# Mutating a nanobody at its interface with a bacterial DUF4180 protein

The starting design is a 117-residue nanobody (VHH) that sits against a largely helical surface of its target, a bacterial DUF4180 domain-containing protein. All structures and binding effects here are computed, not measured in a laboratory.

Target sequence: MKIKVVKRNNIDVAVVSSDKVLIRDTQSALDFITTVQYETGCNNIALNKEAISDDFFILSSCIAGEILQKFINYRVRFAIYGDFSKYTSNSLKAFMHESNKGNNVYFQSTVSLAINKLSMYDC

Starting nanobody: QLQLVESGGGLVQAGGSLRLSCTASGSVFFMGWFRQGPGKEREFVASIDVGDGSTYYVDSVKGRFTISRDNAKNTLYLQMNSLKSEDTAVYYCAATASIRGLRFGHWGKGTRVTVSS

Predicted complex (target, then binder):
Amino acid sequence: MKIKVVKRNNIDVAVVSSDKVLIRDTQSALDFITTVQYETGCNNIALNKEAISDDFFILSSCIAGEILQKFINYRVRFAIYGDFSKYTSNSLKAFMHESNKGNNVYFQSTVSLAINKLSMYDC
Amino acid sequence: QLQLVESGGGLVQAGGSLRLSCTASGSVFFMGWFRQGPGKEREFVASIDVGDGSTYYVDSVKGRFTISRDNAKNTLYLQMNSLKSEDTAVYYCAATASIRGLRFGHWGKGTRVTVSS
């Protein structure tokens, strides 16, 4: 797990990358959140989508809902970055579209876009 | 209020089969099955996306259990084959009624499955 803190618009963003799955359930999500908060003090976190279990992106499992609620409860704004164009599920596309309109959870095609989204708001 | 009513539980020998049913009283986005064994926390078993029919299973039941749905009857099924003693549990039907609520927030009362050796 690599962590880099990027400051933009006076907002600190923890940019995390991993080639291993870090988040697969609510416990691993909590471990991830608390680790990043402890190491960086950041409450705006970007993570590559490969670090998240593929099962997260199967919305009918409701794994995503349980995990994302942890970020909300811990007041962490979260951006997942990567290539989402391969996903064909209409429910997933609708969810990502609606989530991107909010201010808590974002799905962005690049790390730069993820940083931009997270640095536009301060919780 | 969305209601979920399970049926089909019972006693079955190891290696046997059983089919569970769950009827929903209203519109749902996702439906699924959970189970709670003696002294264990409730665990996910399988789910289906009502819109496109795609399914998802926990690894321990892949190849043995099949989730399916009859859209006309608004009824969810779980076909359980090659049953093992560790499948003994109360099985709960669960549903989501909204894409914004990506949580199984609606639950049936459960149906008991006992697998004897």
């Amino acid at each position: 797990m690599k962590i880099k803190v990027v400051k933009r618009n006076n907002i600190d963003v923890a940019v995390v990358s991993s080639d291993k799955v870090l988040i697969r359930d609510t416990q691993s999500a909590l471990d991830f959140i608390t680790t990043v908060q402890y190491e960086t003090g950041c409450n705006n976190i970007a993570l590559n989508k490969e670090a998240i279990s593929d099962d997260f992106f199967i919305l009918s499992s409701c794994i995503a809902g349980e995990i994302l609620q942890k970020f909300i409860n811990y007041r962490v704004r979260f951006a997942i970055y990567g290539d989402f164009s391969k996903y064909t599920s209409n429910s997933l596309k609708a969810f990502m579209h609606e989530s991107n309109k909010g201010n808590n959870v974002y799905f962005q095609s690049t790390v730069s876009l993820a940083i931009n989204k997270l640095s536009m708001y301060d919780c | 209020q969305l209601q979920l009513v399970e049926s089909g539980g019972g006693l079955v020998q190891a290696g046997g089969s059983l089919r569970l049913s769950c009827t929903a009283s209203g519109s749902v986005f996702f439906m699924g099955w959970f189970r709670q064994g003696p002294g264990k926390e409730r665990e996910f078993v399988a789910s289906i996306d009502v819109g496109d029919g795609s399914t998802y299973y926990v690894d321990s039941v892949k190849g043995r259990f099949t989730i399916s749905r009859d859209n006309a009857k608004n009824t969810l099924y779980l076909q359980m084959n090659s049953l093992k003693s560790e499948d003994t549990a109360v099985y709960y039907c669960a549903a989501t009624a909204s894409i914004r609520g990506l949580r199984f927030g609606h639950w049936g009362k459960g149906t008991r499955v006992t697998v004897s050796s």

Numbering runs sequentially along each chain and follows no antibody scheme. Residues belong to the nanobody unless labelled as the target's.

F30 in CDR1 rests against target L59, S60 and S91. In and around CDR2, S47 hydrogen-bonds to target S60, D49 to target S91 and Y56 to target D55, while framework residue F44 leans on target S61. In CDR3, I99 and L102 share target F95, R100 forms a salt bridge with target E98, and F104 covers target C62.

Each design is made from the best one so far, called the parent, and compared with it.

## CDR3 and the base of CDR2

For T96I+I99Y+F104P, the predicted binding verdict is unfavorable. In the parent, T96 grazes target C62, F104 lies against it, and I99 meets target S91 and F95. The variant has no reliable modelled pose, so its contacts are unknown. Removing a ring at one end of CDR3 while adding a larger, more polar side chain in the middle may upset the loop's fit.

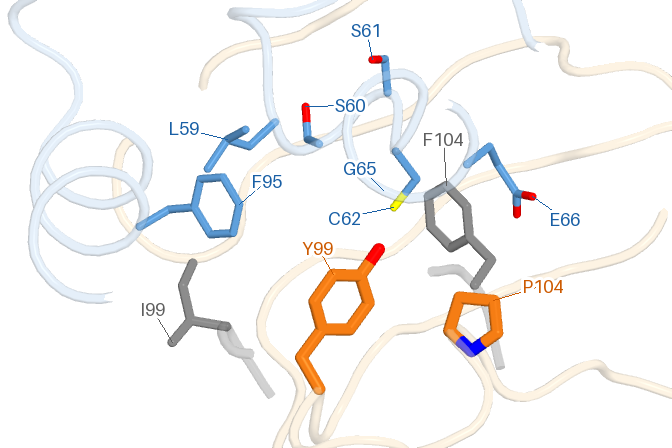
I99Y+F104P laid onto the parent's pose near target L59, C62 and F95, with old side chains gray, new ones orange and target residues blue. Dashes in these pictures mark polar contacts in a single prediction; only those that persist from model to model count as bonds in the text.

S47H+T96I+F104W versus the parent: predicted worse. The small S47 hydrogen-bonds to target S60, including its backbone, and histidine may be too large for that position. Tryptophan also adds bulk where F104 meets target C62. The variant cannot be placed with confidence, so crowding remains an inference.

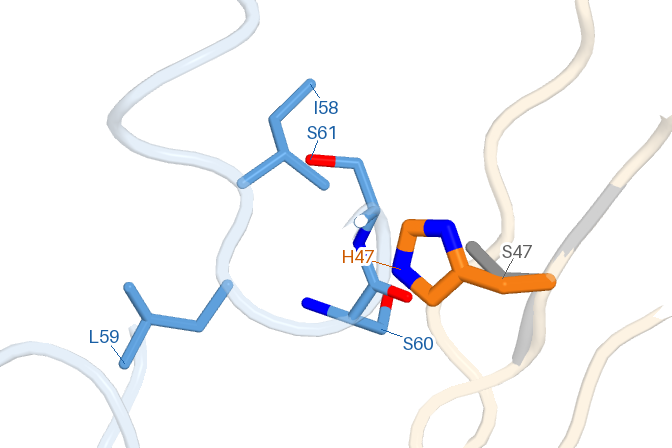
S47H laid onto the parent's pose beside target I58, L59, S60 and S61.

If S47H+I99Y+R100F were made, binding would be expected to suffer. Besides replacing the serine at target S60 and the isoleucine at target F95, this design removes the positive charge that pairs with target E98. No dependable pose emerges to show which change matters most, and the starting design remains the parent.

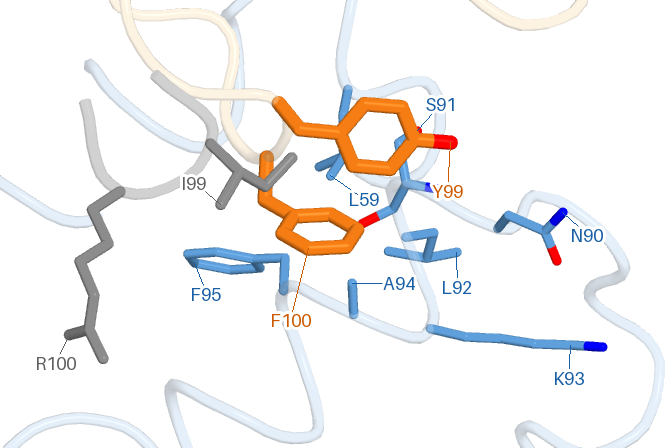
I99Y+R100F laid onto the parent's pose near target L59 and N90 through F95.

## CDR2 beside target S60 and N90

When G51D+S54D+G105D is examined for binding, the computed result is a gain over the parent. G51 has no stable partner, whereas D51 hydrogen-bonds to target N90, whose amide suits a carboxylate. D54 only brushes target S60 and S89, and position 105 stays out of steady contact. Elsewhere, L102 picks up target A64, while F44 loses its packing with target S61 and I99 with target S91. The new hydrogen bond plausibly contributes, though it is not tested alone. All three aspartates are carried forward.

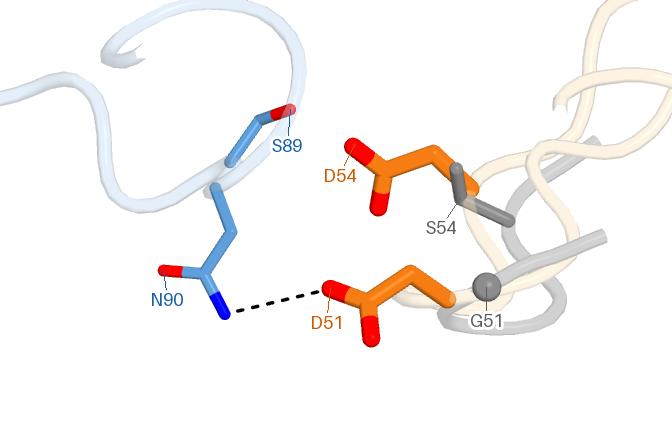
G51D+S54D with target S89 and N90.

Assuming the nanobody acquires S47D+D51A+D54S, the complex is predicted to be far less stable. Alanine cannot keep the side-chain bond to target N90, and position 54 returns to serine. S47D also puts a charge into the close contact with target S60, where shedding water could be costly. With no trustworthy pose, these effects remain conjecture.

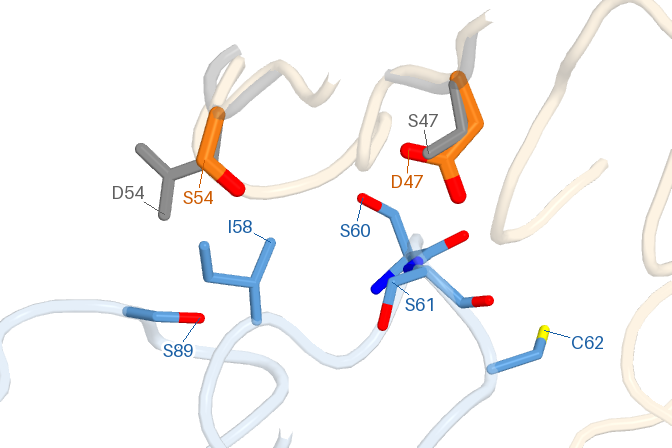
S47D+D54S laid onto the parent's pose near target I58, S60, S61, C62 and S89.

## The hydrophobic surface around target L59, C62 and F95

Looking at F30I+F104P, the modelled verdict is unfavorable. Two rings go at once: one against target L59, S60 and S91, the other against target C62. The variant finds no convincing pose, which suggests that this parent does not easily accommodate the smaller side chains or proline's restricted backbone.

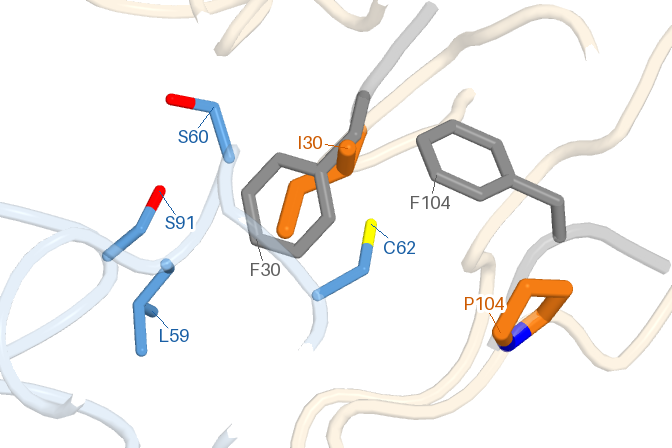
F30I+F104P with target L59, S60, C62 and S91.

A97T+I99F versus the parent: predicted better. I99 only skims target L59, S91 and F95 in this parent, whereas F99 packs against all three and target A94 too. A broad nonpolar ring probably fills this patch more fully than isoleucine, although L102 gives up target A64. Position 97 makes no steady contact before or after, but an effect on loop shape cannot be excluded. This design becomes the parent.

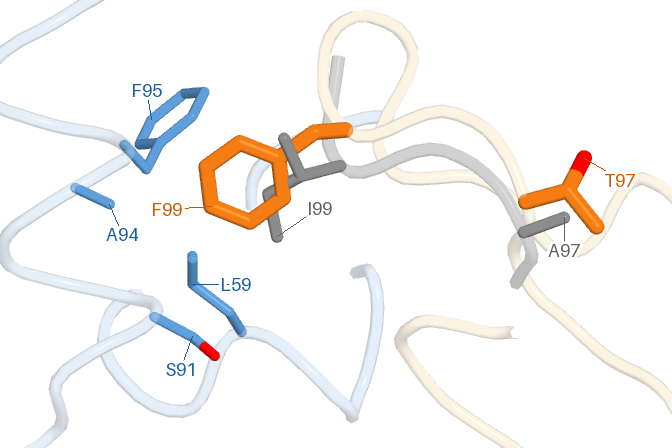
A97T+I99F with target L59, S91, A94 and F95.

Were D54N+S98G+F104P introduced, predicted binding would be severely compromised. D54 lightly touches target I58 and S60, and S98 has no steady partner, so the clearest contact at stake is F104 on target C62. Glycine loosens a backbone and proline constrains it, so together they may reshape CDR3. The modelled pose is too uncertain to tell.

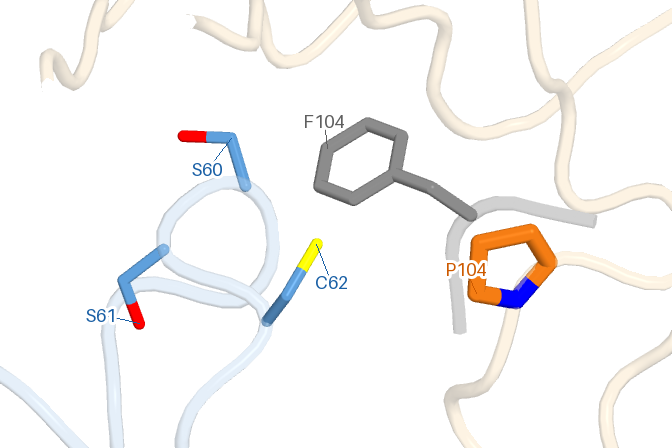
F104P with target S60, S61 and C62.

For the F30I+T55P variant, computed binding shows a large loss relative to the parent. T55 only grazes target I58, while F30 spans target L59, S60 and S91. Isoleucine may cover that surface less well, and proline may alter the backbone next to Y56, but there is no reliable pose in which to check either idea.

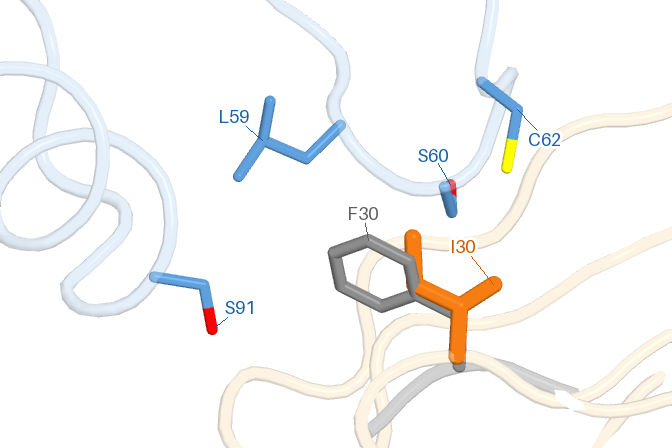
F30I with target L59, S60, C62 and S91.

Assuming the nanobody takes on I48T+T55H+L102W, the complex is expected to be much less stable. I48 and T55 make only glancing contacts, whereas L102 fits against target L59, G65 and F95. Tryptophan could overfill that space, and a polar residue at 48 could weaken the nanobody's own core. The variant's placement is unresolved.

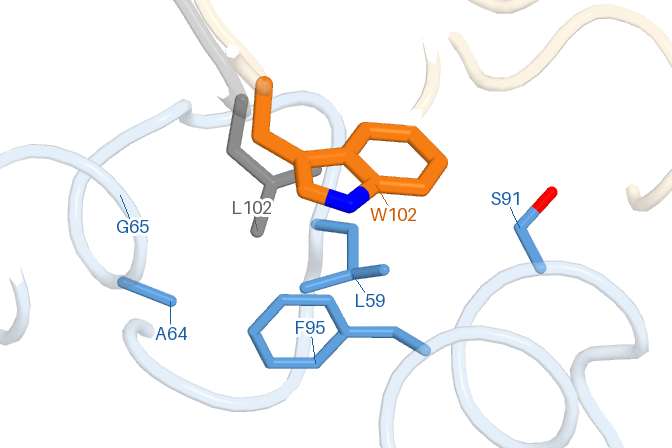
L102W with target L59, A64, G65, S91 and F95.

## CDR1 and its neighbours at the interface

On F29I+F30I, the predicted verdict is unfavorable. Position 29 has no steady contact in either form. I30 keeps target L59 but lacks the ring's packing with target S60 and S91. Around it, S47 loses a hydrogen bond to target S60 as D54 gains one, Y56 trades target I58 for target S60, F99 reaches target E98, and L102 leaves target G65. The new contacts apparently do not make up for the lost ones.

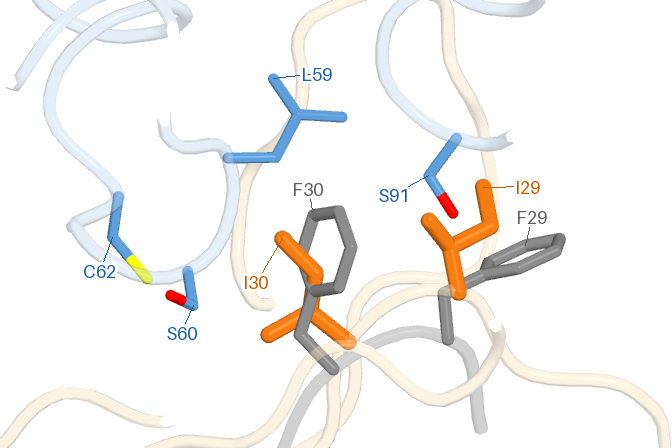
F29I+F30I with target L59, S60, C62 and S91.

F30I+L102G+F104P versus the parent: predicted far worse. All three mutations shrink side chains that pack against the target, and glycine leaves no side chain to meet target L59, G65 and F95. No clear pose results, plausibly because so much nonpolar surface disappears together.

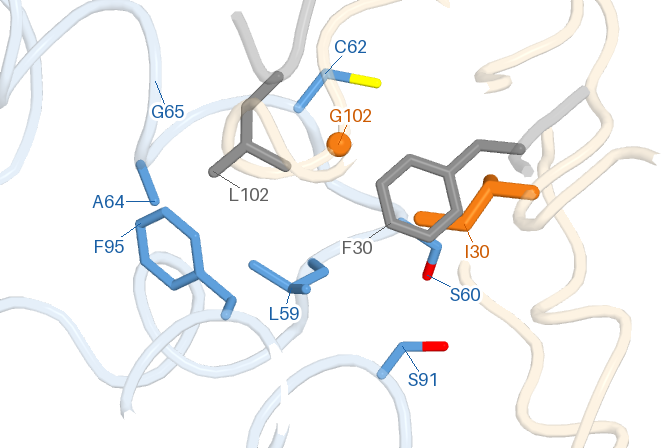
F30I+L102G with target residues including L59, S60, G65, S91 and F95.

If F30G+D49S+Y56F were made, binding would be expected to fall sharply. Glycine removes the packing at position 30, and serine shortens the side chain that bonds to target S91. Phenylalanine retains the ring that lies on target D55, I58, S61 and I63, but lacks the hydroxyl for a hydrogen bond to target D55. The variant has no credible pose, and any of these losses could contribute.

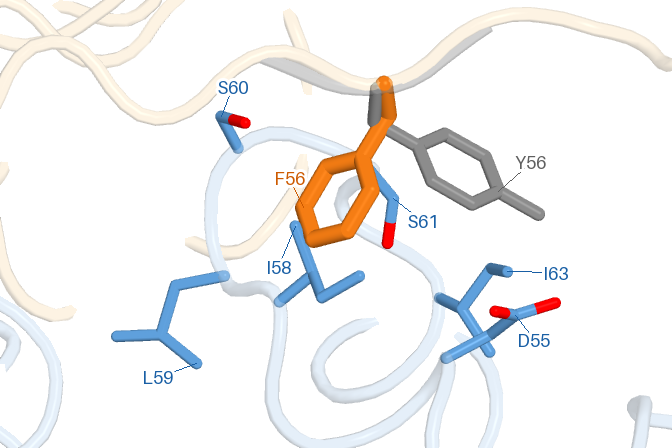
Y56F laid onto the parent's pose near target D55, I58, S61 and I63.

Examined on the present parent, F30I+F104P gives a large loss in computed binding. The rings against target L59 and C62 are again replaced, and again no reliable pose forms. Adding A97T+I99F has evidently not made them dispensable.

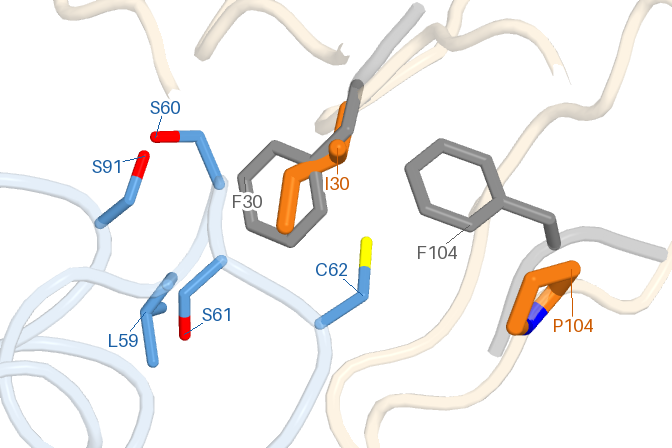
F30I+F104P with target L59, S60, S61, C62 and S91.

## The loops around target S60 and C62

Assuming the nanobody acquires F29I+T55P+T96I, the complex is predicted to be more stable. The mutated residues' own contacts do not explain this: position 29 still has no steady partner, position 55 shifts a light touch from target I58 to target S60, and position 96 still grazes target C62. Elsewhere, D54 gains a hydrogen bond to target S60, Y56 packs against that serine, and R100 recovers its salt bridge with target E98, absent in the parent. S47 loses its packing and a hydrogen bond with target S60, and D52 loses a bond to target S89. The mutations may act by changing how the loops sit. All three are carried forward.

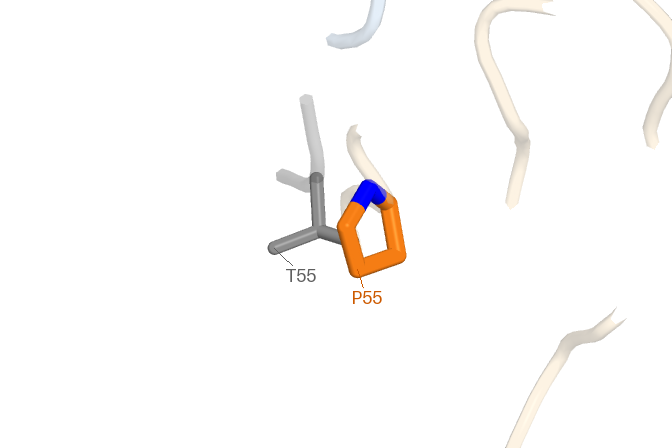
T55P, with no target residue close enough to be drawn.

Looking at F30I+F104P on this parent, the computed verdict is favorable. I30 retains only target L59, P104 leaves target C62 for a faint touch on target E66, and D54 loses a hydrogen bond to target S60. These thinner contacts do not account for the gain. Because the same pair fares much worse just before F29I+T55P+T96I is added, its effect appears to depend on that background, perhaps through packing between CDR1 and CDR3. The pair joins the parent.

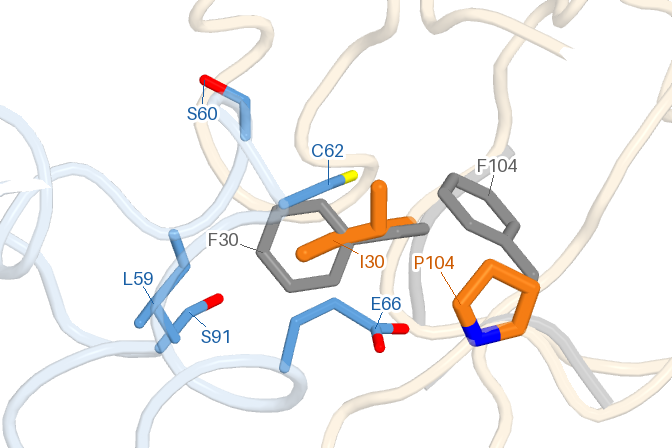
F30I+F104P with target L59, S60, C62, E66 and S91.

S47Y+D52E+G101Y versus the parent: predicted far worse. Y47 lies against target S60 and C62 but loses serine's hydrogen bond to the backbone of target S60. E52 reaches further than aspartate, packing against target S89 and bonding to the backbone of target N90. Y101 merely brushes target G65 and Q69, while R103 loses its packing on both, and I30 gains target C62. The larger side chains may be adding contacts at the expense of better ones. The parent is kept.

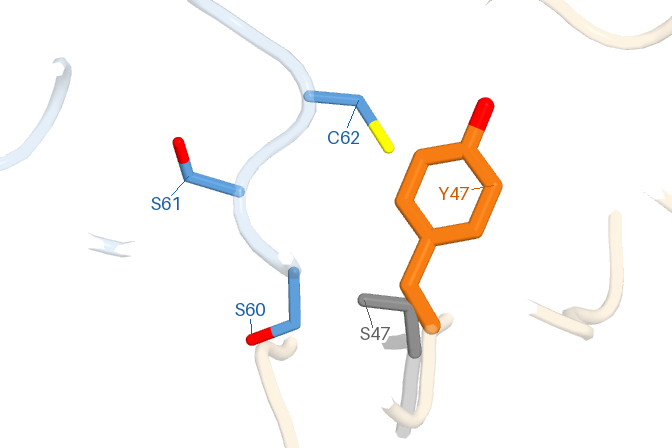
S47Y with target S60, S61 and C62.

## The whole interface

The best design overall carries F29I+F30I+G51D+S54D+T55P+T96I+A97T+I99F+F104P+G105D. It is predicted to bind far better than the starting design, and its interface is modelled with confidence.

Final nanobody: QLQLVESGGGLVQAGGSLRLSCTASGSVIIMGWFRQGPGKEREFVASIDVDDGDPYYVDSVKGRFTISRDNAKNTLYLQMNSLKSEDTAVYYCAAITSFRGLRPDHWGKGTRVTVSS

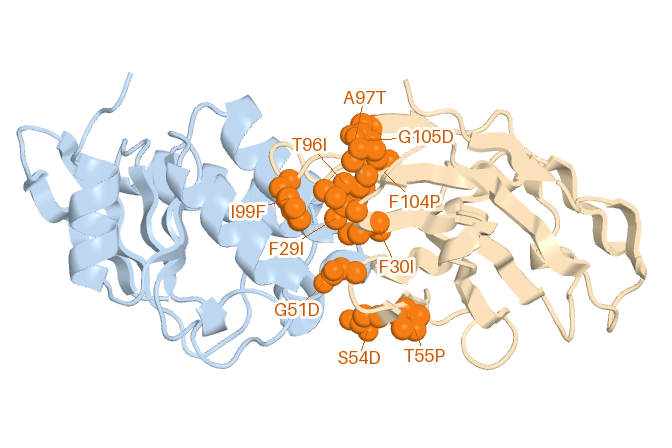
The whole final complex, with the target pale blue, the nanobody pale orange and side chains that differ from the start as orange spheres.

The predictions favor nonpolar cover for target L59 and F95. In the best design, I30 meets target L59, L102 spans both residues, and the F99 ring lies along target S91, A94, F95 and E98. F44 covers target C62 nearby.

Around this patch, they favor a small serine at 47 bonding to the backbone of target S60, the backbone of D54 bonding to the same residue, an aspartate at 49 for target S91, and a tyrosine at 56 for target D55. Positive charges complete the interface, with R100 and R103 pairing with target E98 and E66, respectively.

They disfavor the designs that put a bulky or charged residue at 47, tyrosine at 99, or glycine or tryptophan at 102, and those that replace D49, Y56 or R100. Each of these changes comes with other mutations, so none is individually shown to be responsible. Positions 30 and 104 depend on context: the predictions favor keeping both phenylalanines until F29I+T55P+T96I is present, and then favor isoleucine and proline together.